Researcher: This site mixes charged side chains, cysteines and hydrophobic residues, so a binder has to cover greasy surface without leaving polar groups buried and unpaired. The target is a LIM zinc-binding domain-containing protein from Tylenchina, and the binder is a nanobody.

The target sequence is: MNFSSGPRRKICYLCKQPIDVMAPKVEIQRQTVHKECFRCCICDEHLLPGYCAMDDGLCQIDFLFNHFGPLWFCHKHMMLGSGEKLEMLKQKMRNAGVNIA

The starting nanobody is: EVQLVESGGGLVQPGGSLRLSCAASGRTDNIKISGWYRQAPGKGRELVAGIRVLTGSTGYADSVKGRFTISRDNAKNTLYLQMNSLRPEDTAVYYCAFGESNGPLSLPGSFDYWGQGTLVTVSS

Folding the sequences together gives this model.
């Protein structure tokens, strides 16, 4: 197994920016992200590995993925049905003045 | 392409207040974060306050907590910074910034668009 010849700093999977060596980071699904970037799509609470879930079905909806990226949910919100999560996210987009296309 | 124009800067006495505005035009549909940075003479650019568009969550520099309030008018795509209890050390050029990635507010690279800056001078 060979070392990657890429940059010394890892790249955050969510925001695509370098992660400073000393910055807080989290490993999820074999990807590295800023701890600050790993947040619930609904309530913006920081997520903890093992106490969150991604909604694969909702990630297939282009306008959601385009605006939210990978759709992670905290312990509270992961328990909602996908339809309820969808409507809550649509309402957040409307409240923020974002056109749904 | 997003263009940002700041206004509201000026000269104010210590203890006074100012309200900065940042008008955004262009294609703002993909904006995920917005914020205010400042740069004092001889110093680096630092975060003052930021807000996440879809959630409304805010972040502030410790030096301004309790004195400054960031807000956003989503209908007008306008970002505000209410600055109260101003101090001489708040003297700086203030920049608004918008980002298309939902990255860390304190990382300047998170922001893709920057305004020209508005000068705030706090002096007796």
């Amino acid at each position: 197994m060979n070392f990657s010849s890429g940059p010394r700093r890892k790249i955050c999977y969510l925001c695509k920016q370098p992660i400073d060596v000393m910055a807080p980071k989290v490993e999820i699904q074999r990807q590295t992200v800023h701890k600050e970037c790993f947040r619930c799509c609904i309530c913006d609470e920081h997520l903890l590995p093992g106490y969150c879930a991604m909604d694969d079905g909702l990630c297939q909806i282009d306008f959601l993925f385009n605006h939210f990226g990978p759709l992670w949910f905290c312990h509270k919100h992961m328990m909602l049905g996908s339809g309820e999560k969808l409507e809550m996210l649509k309402q957040k987009m409307r409240n923020a003045g974002v056109n749904i296309a | 392409e997003v263009q940002l124009v700041e206004s509201g800067g000026g000269l104010v006495q210590p203890g006074g207040s100012l309200r900065l505005s940042c008008a955004a035009s262009g294609r703002t549909d993909n904006i995920k974060i917005s914020g205010w940075y400042r740069q004092a003479p001889g110093k680096g650019r630092e975060l003052v306050a930021g807000i996440r568009v879809l959630t409304g969550s805010t972040g502030y520099a410790d030096s301004v907590k309790g004195r400054f309030t960031i807000s956003r008018d989503n209908a007008k795509n306008t970002l505000y910074l209410q600055m109260n209890s101003l101090r001489p050390e708040d003297t700086a050029v203030y920049y608004c910034a918008f980002g298309e990635s939902n990255g860390p507010l304190s990382l300047p690279g998170s922001f893709d668009y920057w305004g020209q800056g508005t000068l705030v001078t706090v002096s007796s």

Modeller: Every structure and change in binding here is computed, not measured. Numbering runs sequentially along each chain, with no antibody scheme.

In the nanobody's CDR2 loop, R52 forms a salt bridge with target E36 but lies near the similarly charged target R39. Binder L54 rests against target H67, F68 and M93, while binder T55 and S57 hydrogen-bond to target D44. CDR1 meets target H67, and CDR3 reaches target Q17, H34, E36 and C37.

Researcher: Take that as the working design, against which each step is judged until something replaces it. Does R52→L/P104→L favour or disfavour binding?

Modeller: It strongly disfavours predicted binding, leaving no reliable bound model. Leucine cannot keep the salt bridge to target E36, and the CDR3 proline against target H34 and C37 is replaced too. Either substitution could be responsible.

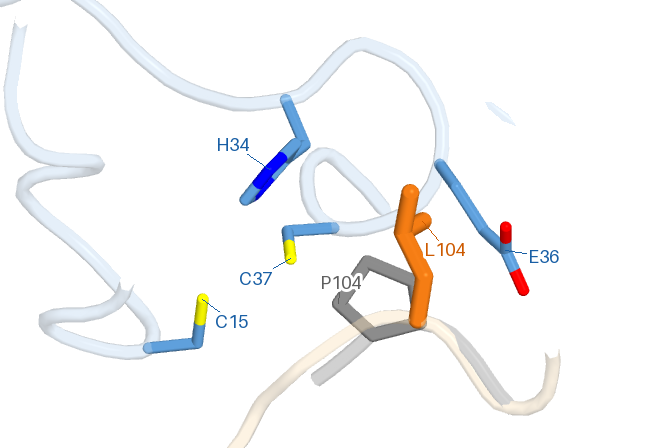
P104→L is overlaid on the earlier pose, with the old side chain gray, the new one orange, and target C15, H34, E36 and C37 blue. These views use one predicted model apiece and draw its polar contacts as dashes; the discussion ignores those that don't recur across predictions.

Researcher: Before I order L54→I, does it hurt binding?

Modeller: No, it is predicted to help, and it enters the working design. Isoleucine keeps leucine's contacts with target H67, F68 and M93 and adds K92 and V98. The two are the same size, so branching nearer the backbone probably suits this largely hydrophobic patch.

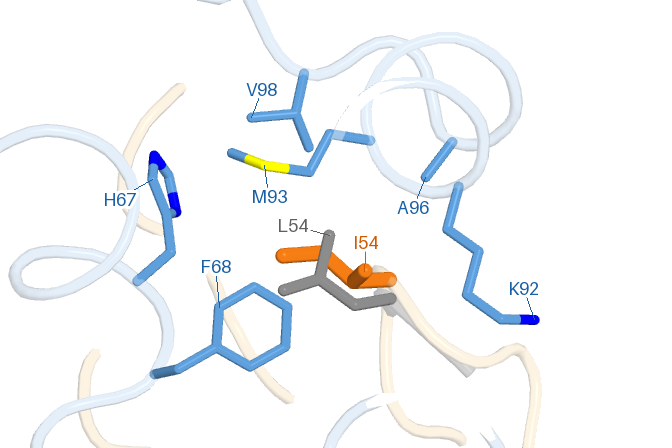
L54→I is shown among target H67, F68, K92, M93 and V98.

Researcher: After D29→M/G103→L, does the nanobody bind more or less avidly?

Modeller: Much less avidly, the prediction suggests. D29 in CDR1 only grazes target H67, and G103 in CDR3 grazes target C15 and C37. The variant cannot be placed reliably, and those faint contacts do not explain why.

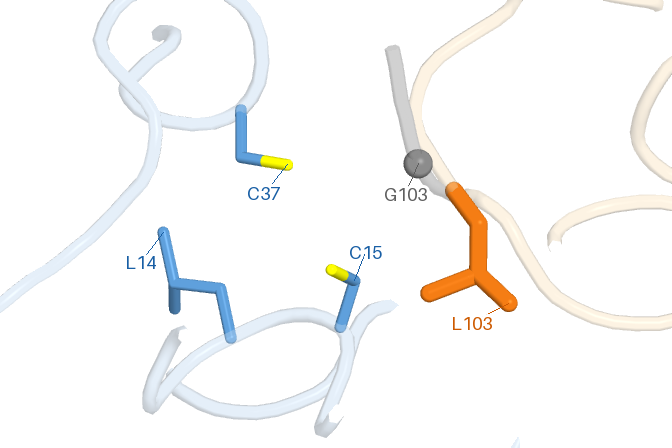
G103→L is shown near target L14, C15 and C37.

Researcher: Does D29→M/S57→G favour binding?

Modeller: It favours predicted binding, and both substitutions are kept. M29 finds no steady partner, and glycine gives up serine's hydrogen bond to target D44. New hydrogen bonds appear elsewhere, from binder K32 to the target's N66 backbone and from binder S106 to target E36. The loops may settle differently, though neither substitution can be credited alone.

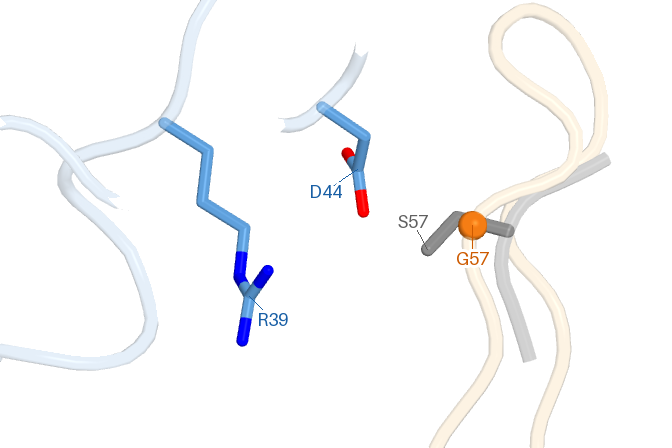
S57→G is shown beside target R39 and D44.

Researcher: Would V53→L/G103→F/G109→N hurt?

Modeller: Yes, predicted binding suffers badly, and no convincing complex emerges. Beforehand, V53 in CDR2 skims target A96 and V98, and the CDR3 glycines skim target C15, C37 and Q17. Every replacement is larger, so crowding is plausible.

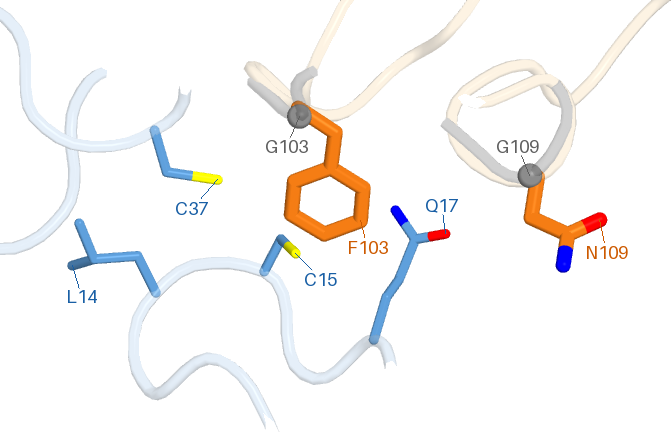
G103→F/G109→N is shown with target C15, Q17 and C37.

Researcher: Is binding tighter or weaker after V53→W/T55→V/G57→A?

Modeller: Far weaker, as computed, with the binding geometry unresolved. Valine resembles threonine in shape but lacks a hydroxyl to offer target D44. Added bulk at the other CDR2 positions may also contribute.

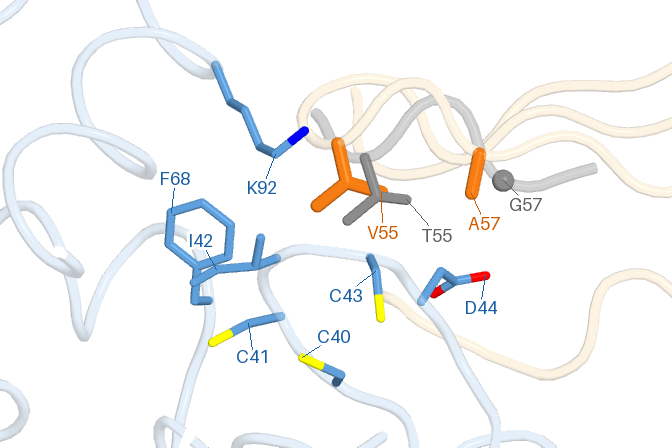
T55→V/G57→A is shown near target C40, C41 and D44.

Researcher: Comment on G103→L by itself.

Modeller: It strongly disfavours predicted binding, and the variant has no dependable placement. Glycine lies lightly against target C15 and C37. In this version of CDR3, leucine may lack room or be unable to adopt glycine's backbone shape.

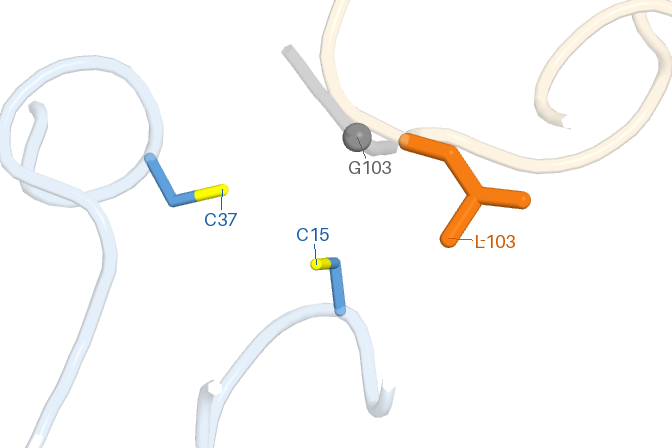
G103→L is shown beside target C15 and C37.

Researcher: Before I order G103→L/P104→H, does it hurt?

Modeller: No, it is predicted to help greatly, and the pair joins the working design. L103 now reaches the ring of target F68, while histidine keeps proline's contacts with target H34, E36 and C37 and adds C15. Binder R52 gains a salt bridge to target D44, and binder T55 meets target C41, although binder L105 and S106 lose their hydrogen bonds to target E36.

Since leucine alone fails, replacing the rigid proline probably lets the loop position it. Histidine's effect without the leucine is unknown.

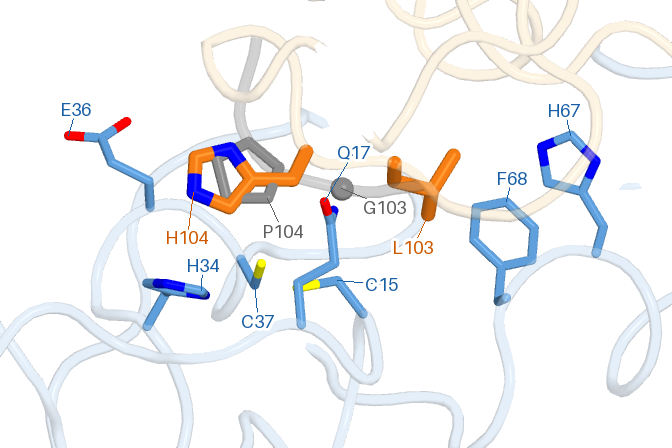
G103→L/P104→H is shown with target C15, H34, E36, C37 and F68.

Researcher: After I54→M/G57→N/N102→F, is binding more or less avid?

Modeller: Far less avid, by prediction, with no trustworthy complex. The step replaces the branched isoleucine on the hydrophobic patch, adds a side chain beside target D44, and puts a ring where CDR3's N102 meets target C15. Their effects cannot be separated.

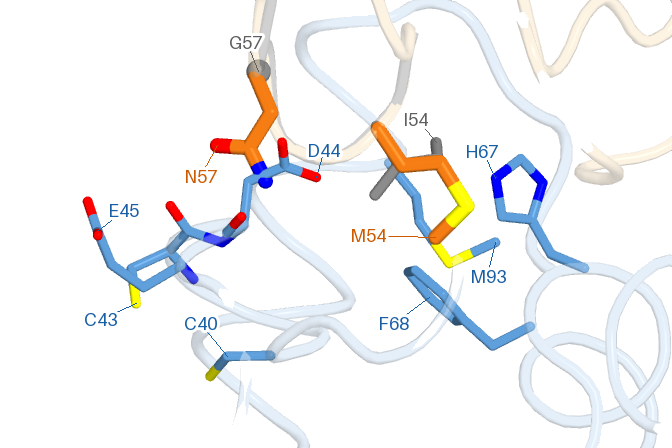
I54→M/G57→N is overlaid on the earlier pose near target D44, H67, F68 and M93.

Researcher: Does G57→D favour or disfavour binding?

Modeller: It heavily disfavours modelled binding, and the nanobody's placement becomes uncertain. Glycine just brushes target D44. Aspartate would bring both bulk and a like charge to that spot, a likely source of repulsion.

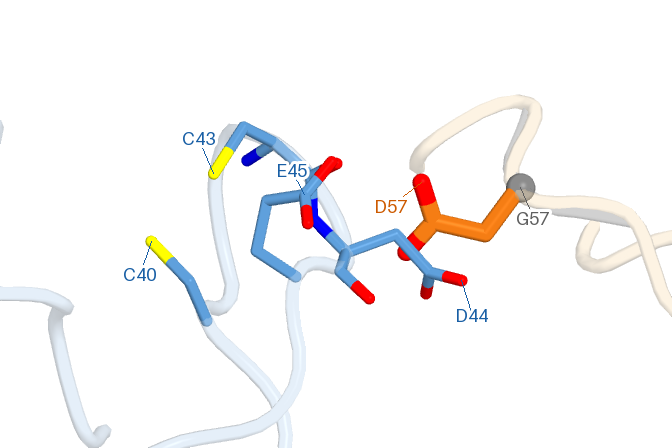
G57→D is overlaid on the earlier pose near target C43, D44 and E45.

Researcher: Would I54→W/G57→K do any harm?

Modeller: Yes, predicted binding drops sharply, with no clear bound arrangement. Lysine could in principle pair with target D44, but it may not fit where glycine does. Tryptophan may likewise overfill isoleucine's place by target F68 and M93.

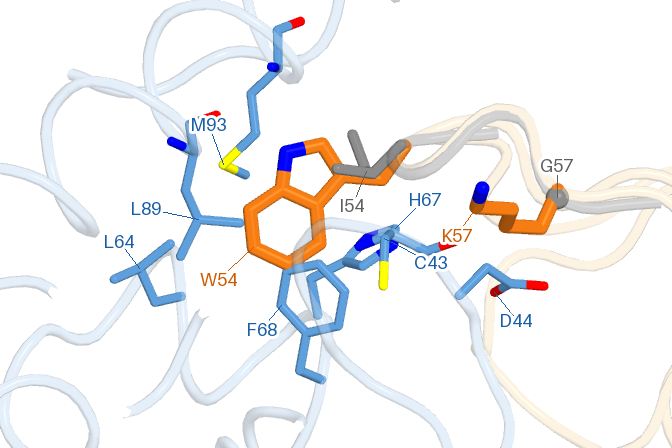
I54→W/G57→K is overlaid on the earlier pose near target D44, H67, F68 and M93.

Researcher: Does the nanobody hold on more or less tightly with V53→I/G57→S?

Modeller: Much less tightly, in the prediction. Isoleucine grazes target A96 as valine does, and serine restores its hydrogen bond to target D44. However, binder R52 loses its close packing against target D44, and binder T55 loses target C41. The regained bond may come at its neighbours' expense, though the isoleucine could share the blame.

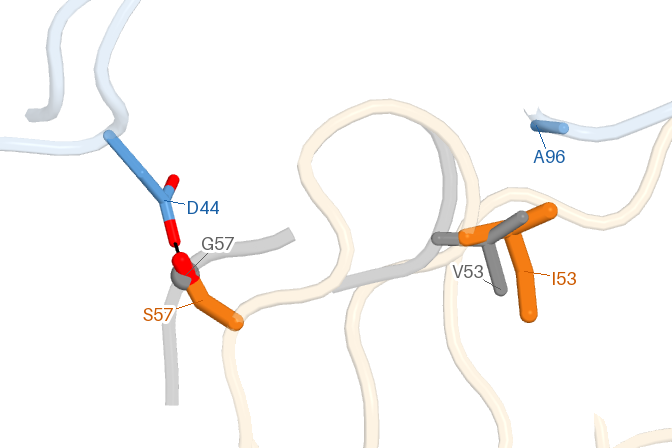
V53→I/G57→S is shown with target D44 and A96.

Researcher: Comment on whether N102→D/L103→V favours binding.

Modeller: It strongly disfavours computed binding, leaving no credible pose. Valine may be too short to reach target F68 as leucine does, and aspartate brings a possibly unwelcome charge beside target C15.

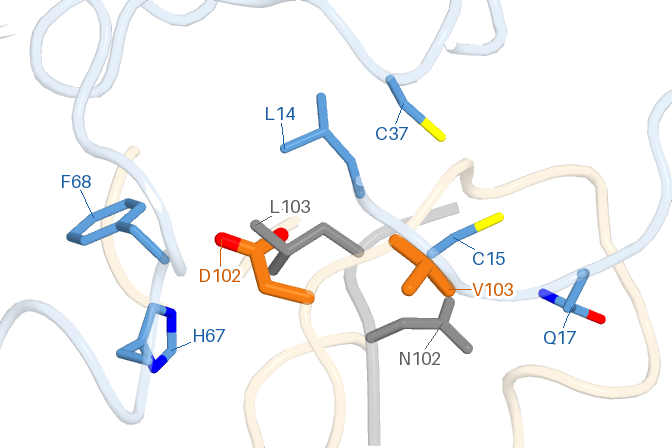
N102→D/L103→V is overlaid on the earlier pose near target C15, C37 and F68.

Researcher: If I order G109→L, does binding suffer?

Modeller: Yes, it is expected to suffer greatly, and no reliable complex forms. Glycine's slight contact with target Q17 does not explain this. Perhaps CDR3 needs its flexibility or small size here.

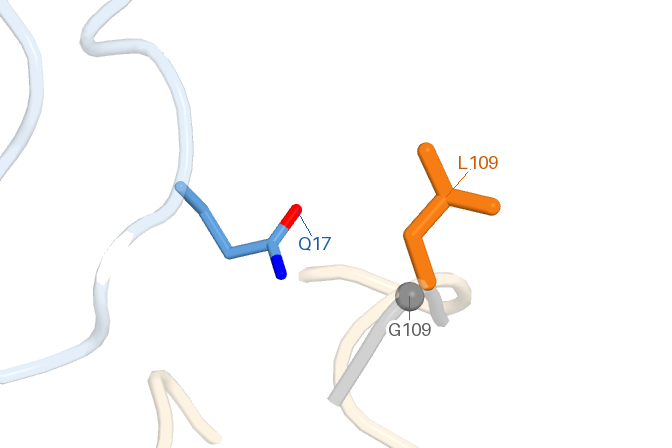
G109→L is shown beside target Q17.

Researcher: Is binding stronger or weaker after T55→P/G109→S?

Modeller: Far weaker, as modelled, with no settled placement. Threonine lies against target C41 and hydrogen-bonds to target D44, whereas proline has neither a hydroxyl nor a backbone NH to donate. Losing the glycine near target Q17 may matter too.

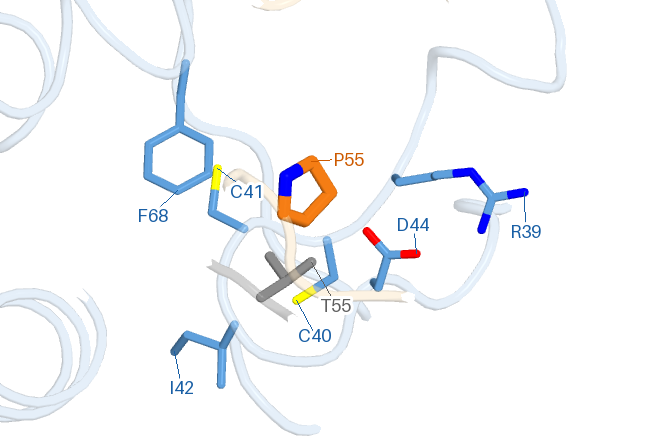
T55→P is overlaid on the earlier pose near target R39, C41 and D44.

Researcher: Does I54→L/L103→G/H104→P favour or disfavour binding?

Modeller: It strongly disfavours predicted binding. With the starting residues restored, position 54 loses target K92 and V98, position 103 loses target F68, and positions 102 and 104 lose target C15. Binder K32's bond to target N66 and binder R52's packing against target D44 also go. The CDR3 hydrogen bonds to target E36 return, but apparently cannot compensate.

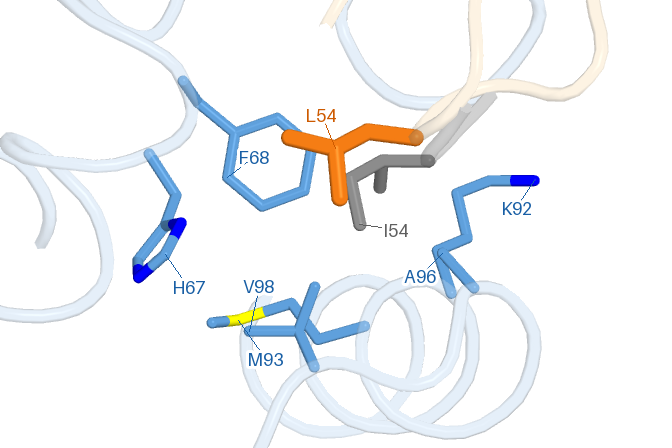
I54→L is shown among target H67, F68, K92, M93 and V98.

Researcher: Before I order N30→F/G56→D/S101→T, does it hurt?

Modeller: No, it is predicted to help, and all three enter the working design. None of the old residues has a steady target contact. Now F30 in CDR1 lies against target N99, while D56 in CDR2 and T101 in CDR3 still have no regular partner.

Binder M29 gains a backbone-to-backbone hydrogen bond with target N99, and binder N102 bonds to the target's C15 backbone, though the binder's framework N74 loses target A96. A wider CDR1 footprint may explain the gain, but no substitution is isolated.

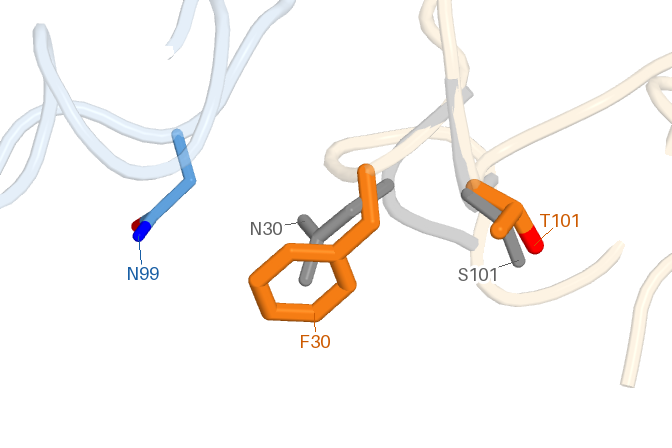
N30→F/S101→T is shown with target N99.

Researcher: After G57→S/N102→Y/H104→P, does it bind more or less avidly?

Modeller: Much less avidly, by prediction, and without a dependable pose. The step removes the asparagine bonded to target C15 and the glycine by target D44. It also puts proline back beside binder L103, a pairing that fares poorly in earlier steps.

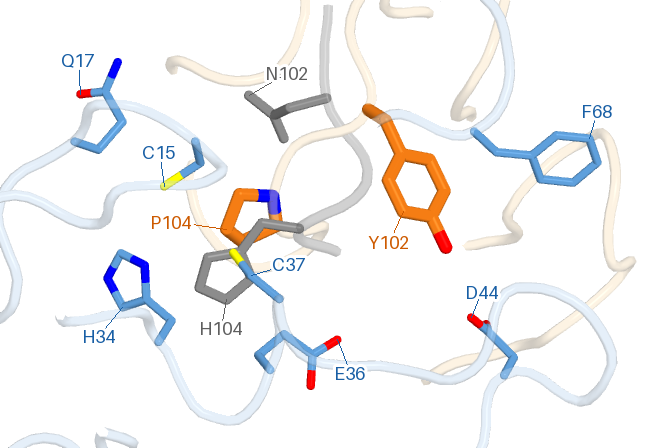
N102→Y/H104→P is shown with target C15, H34, E36 and C37.

Researcher: Does F30→L/I31→V/R52→N favour binding?

Modeller: It strongly disfavours predicted binding, leaving the complex undefined. Neutral asparagine cannot replace arginine's salt bridges to target E36 and D44, which seems the likeliest cause. However, the CDR1 residues against target N99 and lightly touching target H67 and V98 shrink too.

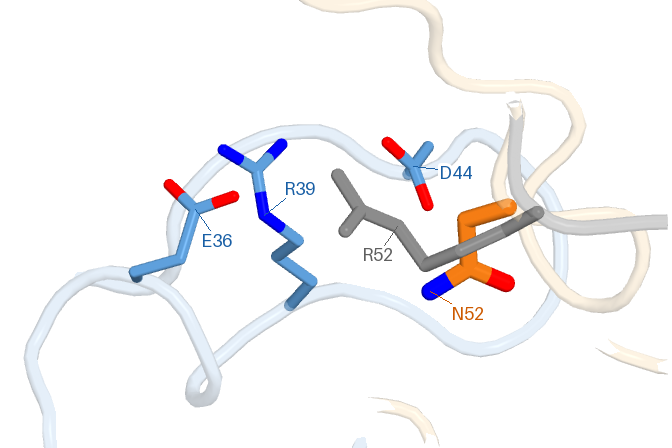
R52→N is overlaid on the earlier pose near target E36, R39 and D44.

Researcher: Which design comes out best overall?

Modeller: The one carrying D29→M/N30→F/L54→I/G56→D/S57→G/S101→T/G103→L/P104→H. It is predicted to bind far better than the start, with a confidently modelled interface.

Its sequence is: EVQLVESGGGLVQPGGSLRLSCAASGRTMFIKISGWYRQAPGKGRELVAGIRVITDGTGYADSVKGRFTISRDNAKNTLYLQMNSLRPEDTAVYYCAFGETNLHLSLPGSFDYWGQGTLVTVSS

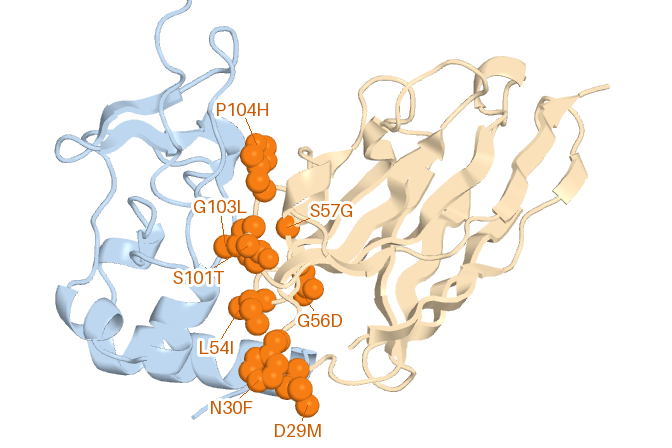
The whole final complex shows the target in pale blue and the binder in pale orange, with side chains that differ from the start as orange spheres.

Researcher: What does this target want from a binder?

Modeller: The predictions favour branched hydrophobic side chains around target F68: isoleucine at binder position 54, and leucine at 103 when accompanied by histidine at 104, which covers target C15, H34, E36 and C37. For the target's acids, they favour binder R52 bridging target E36 and D44, threonine at 55 as a hydrogen-bond partner, and glycine at 57.

Around these, binder K32, N74 and N102 hydrogen-bond to the target's backbone, binder M29 and F30 meet target N99, and binder L107 and S110 engage target Q17.

The clearest things to avoid in the binder are aspartate at 57, leucine at 109, and leucine at 103 beside proline at 104. Replacing R52, T55 or N102, or enlarging V53, also looks unfavourable, though that evidence comes only from combined substitutions. Overall, the predictions favour fit between neighbouring residues, even at the cost of an individual hydrogen bond.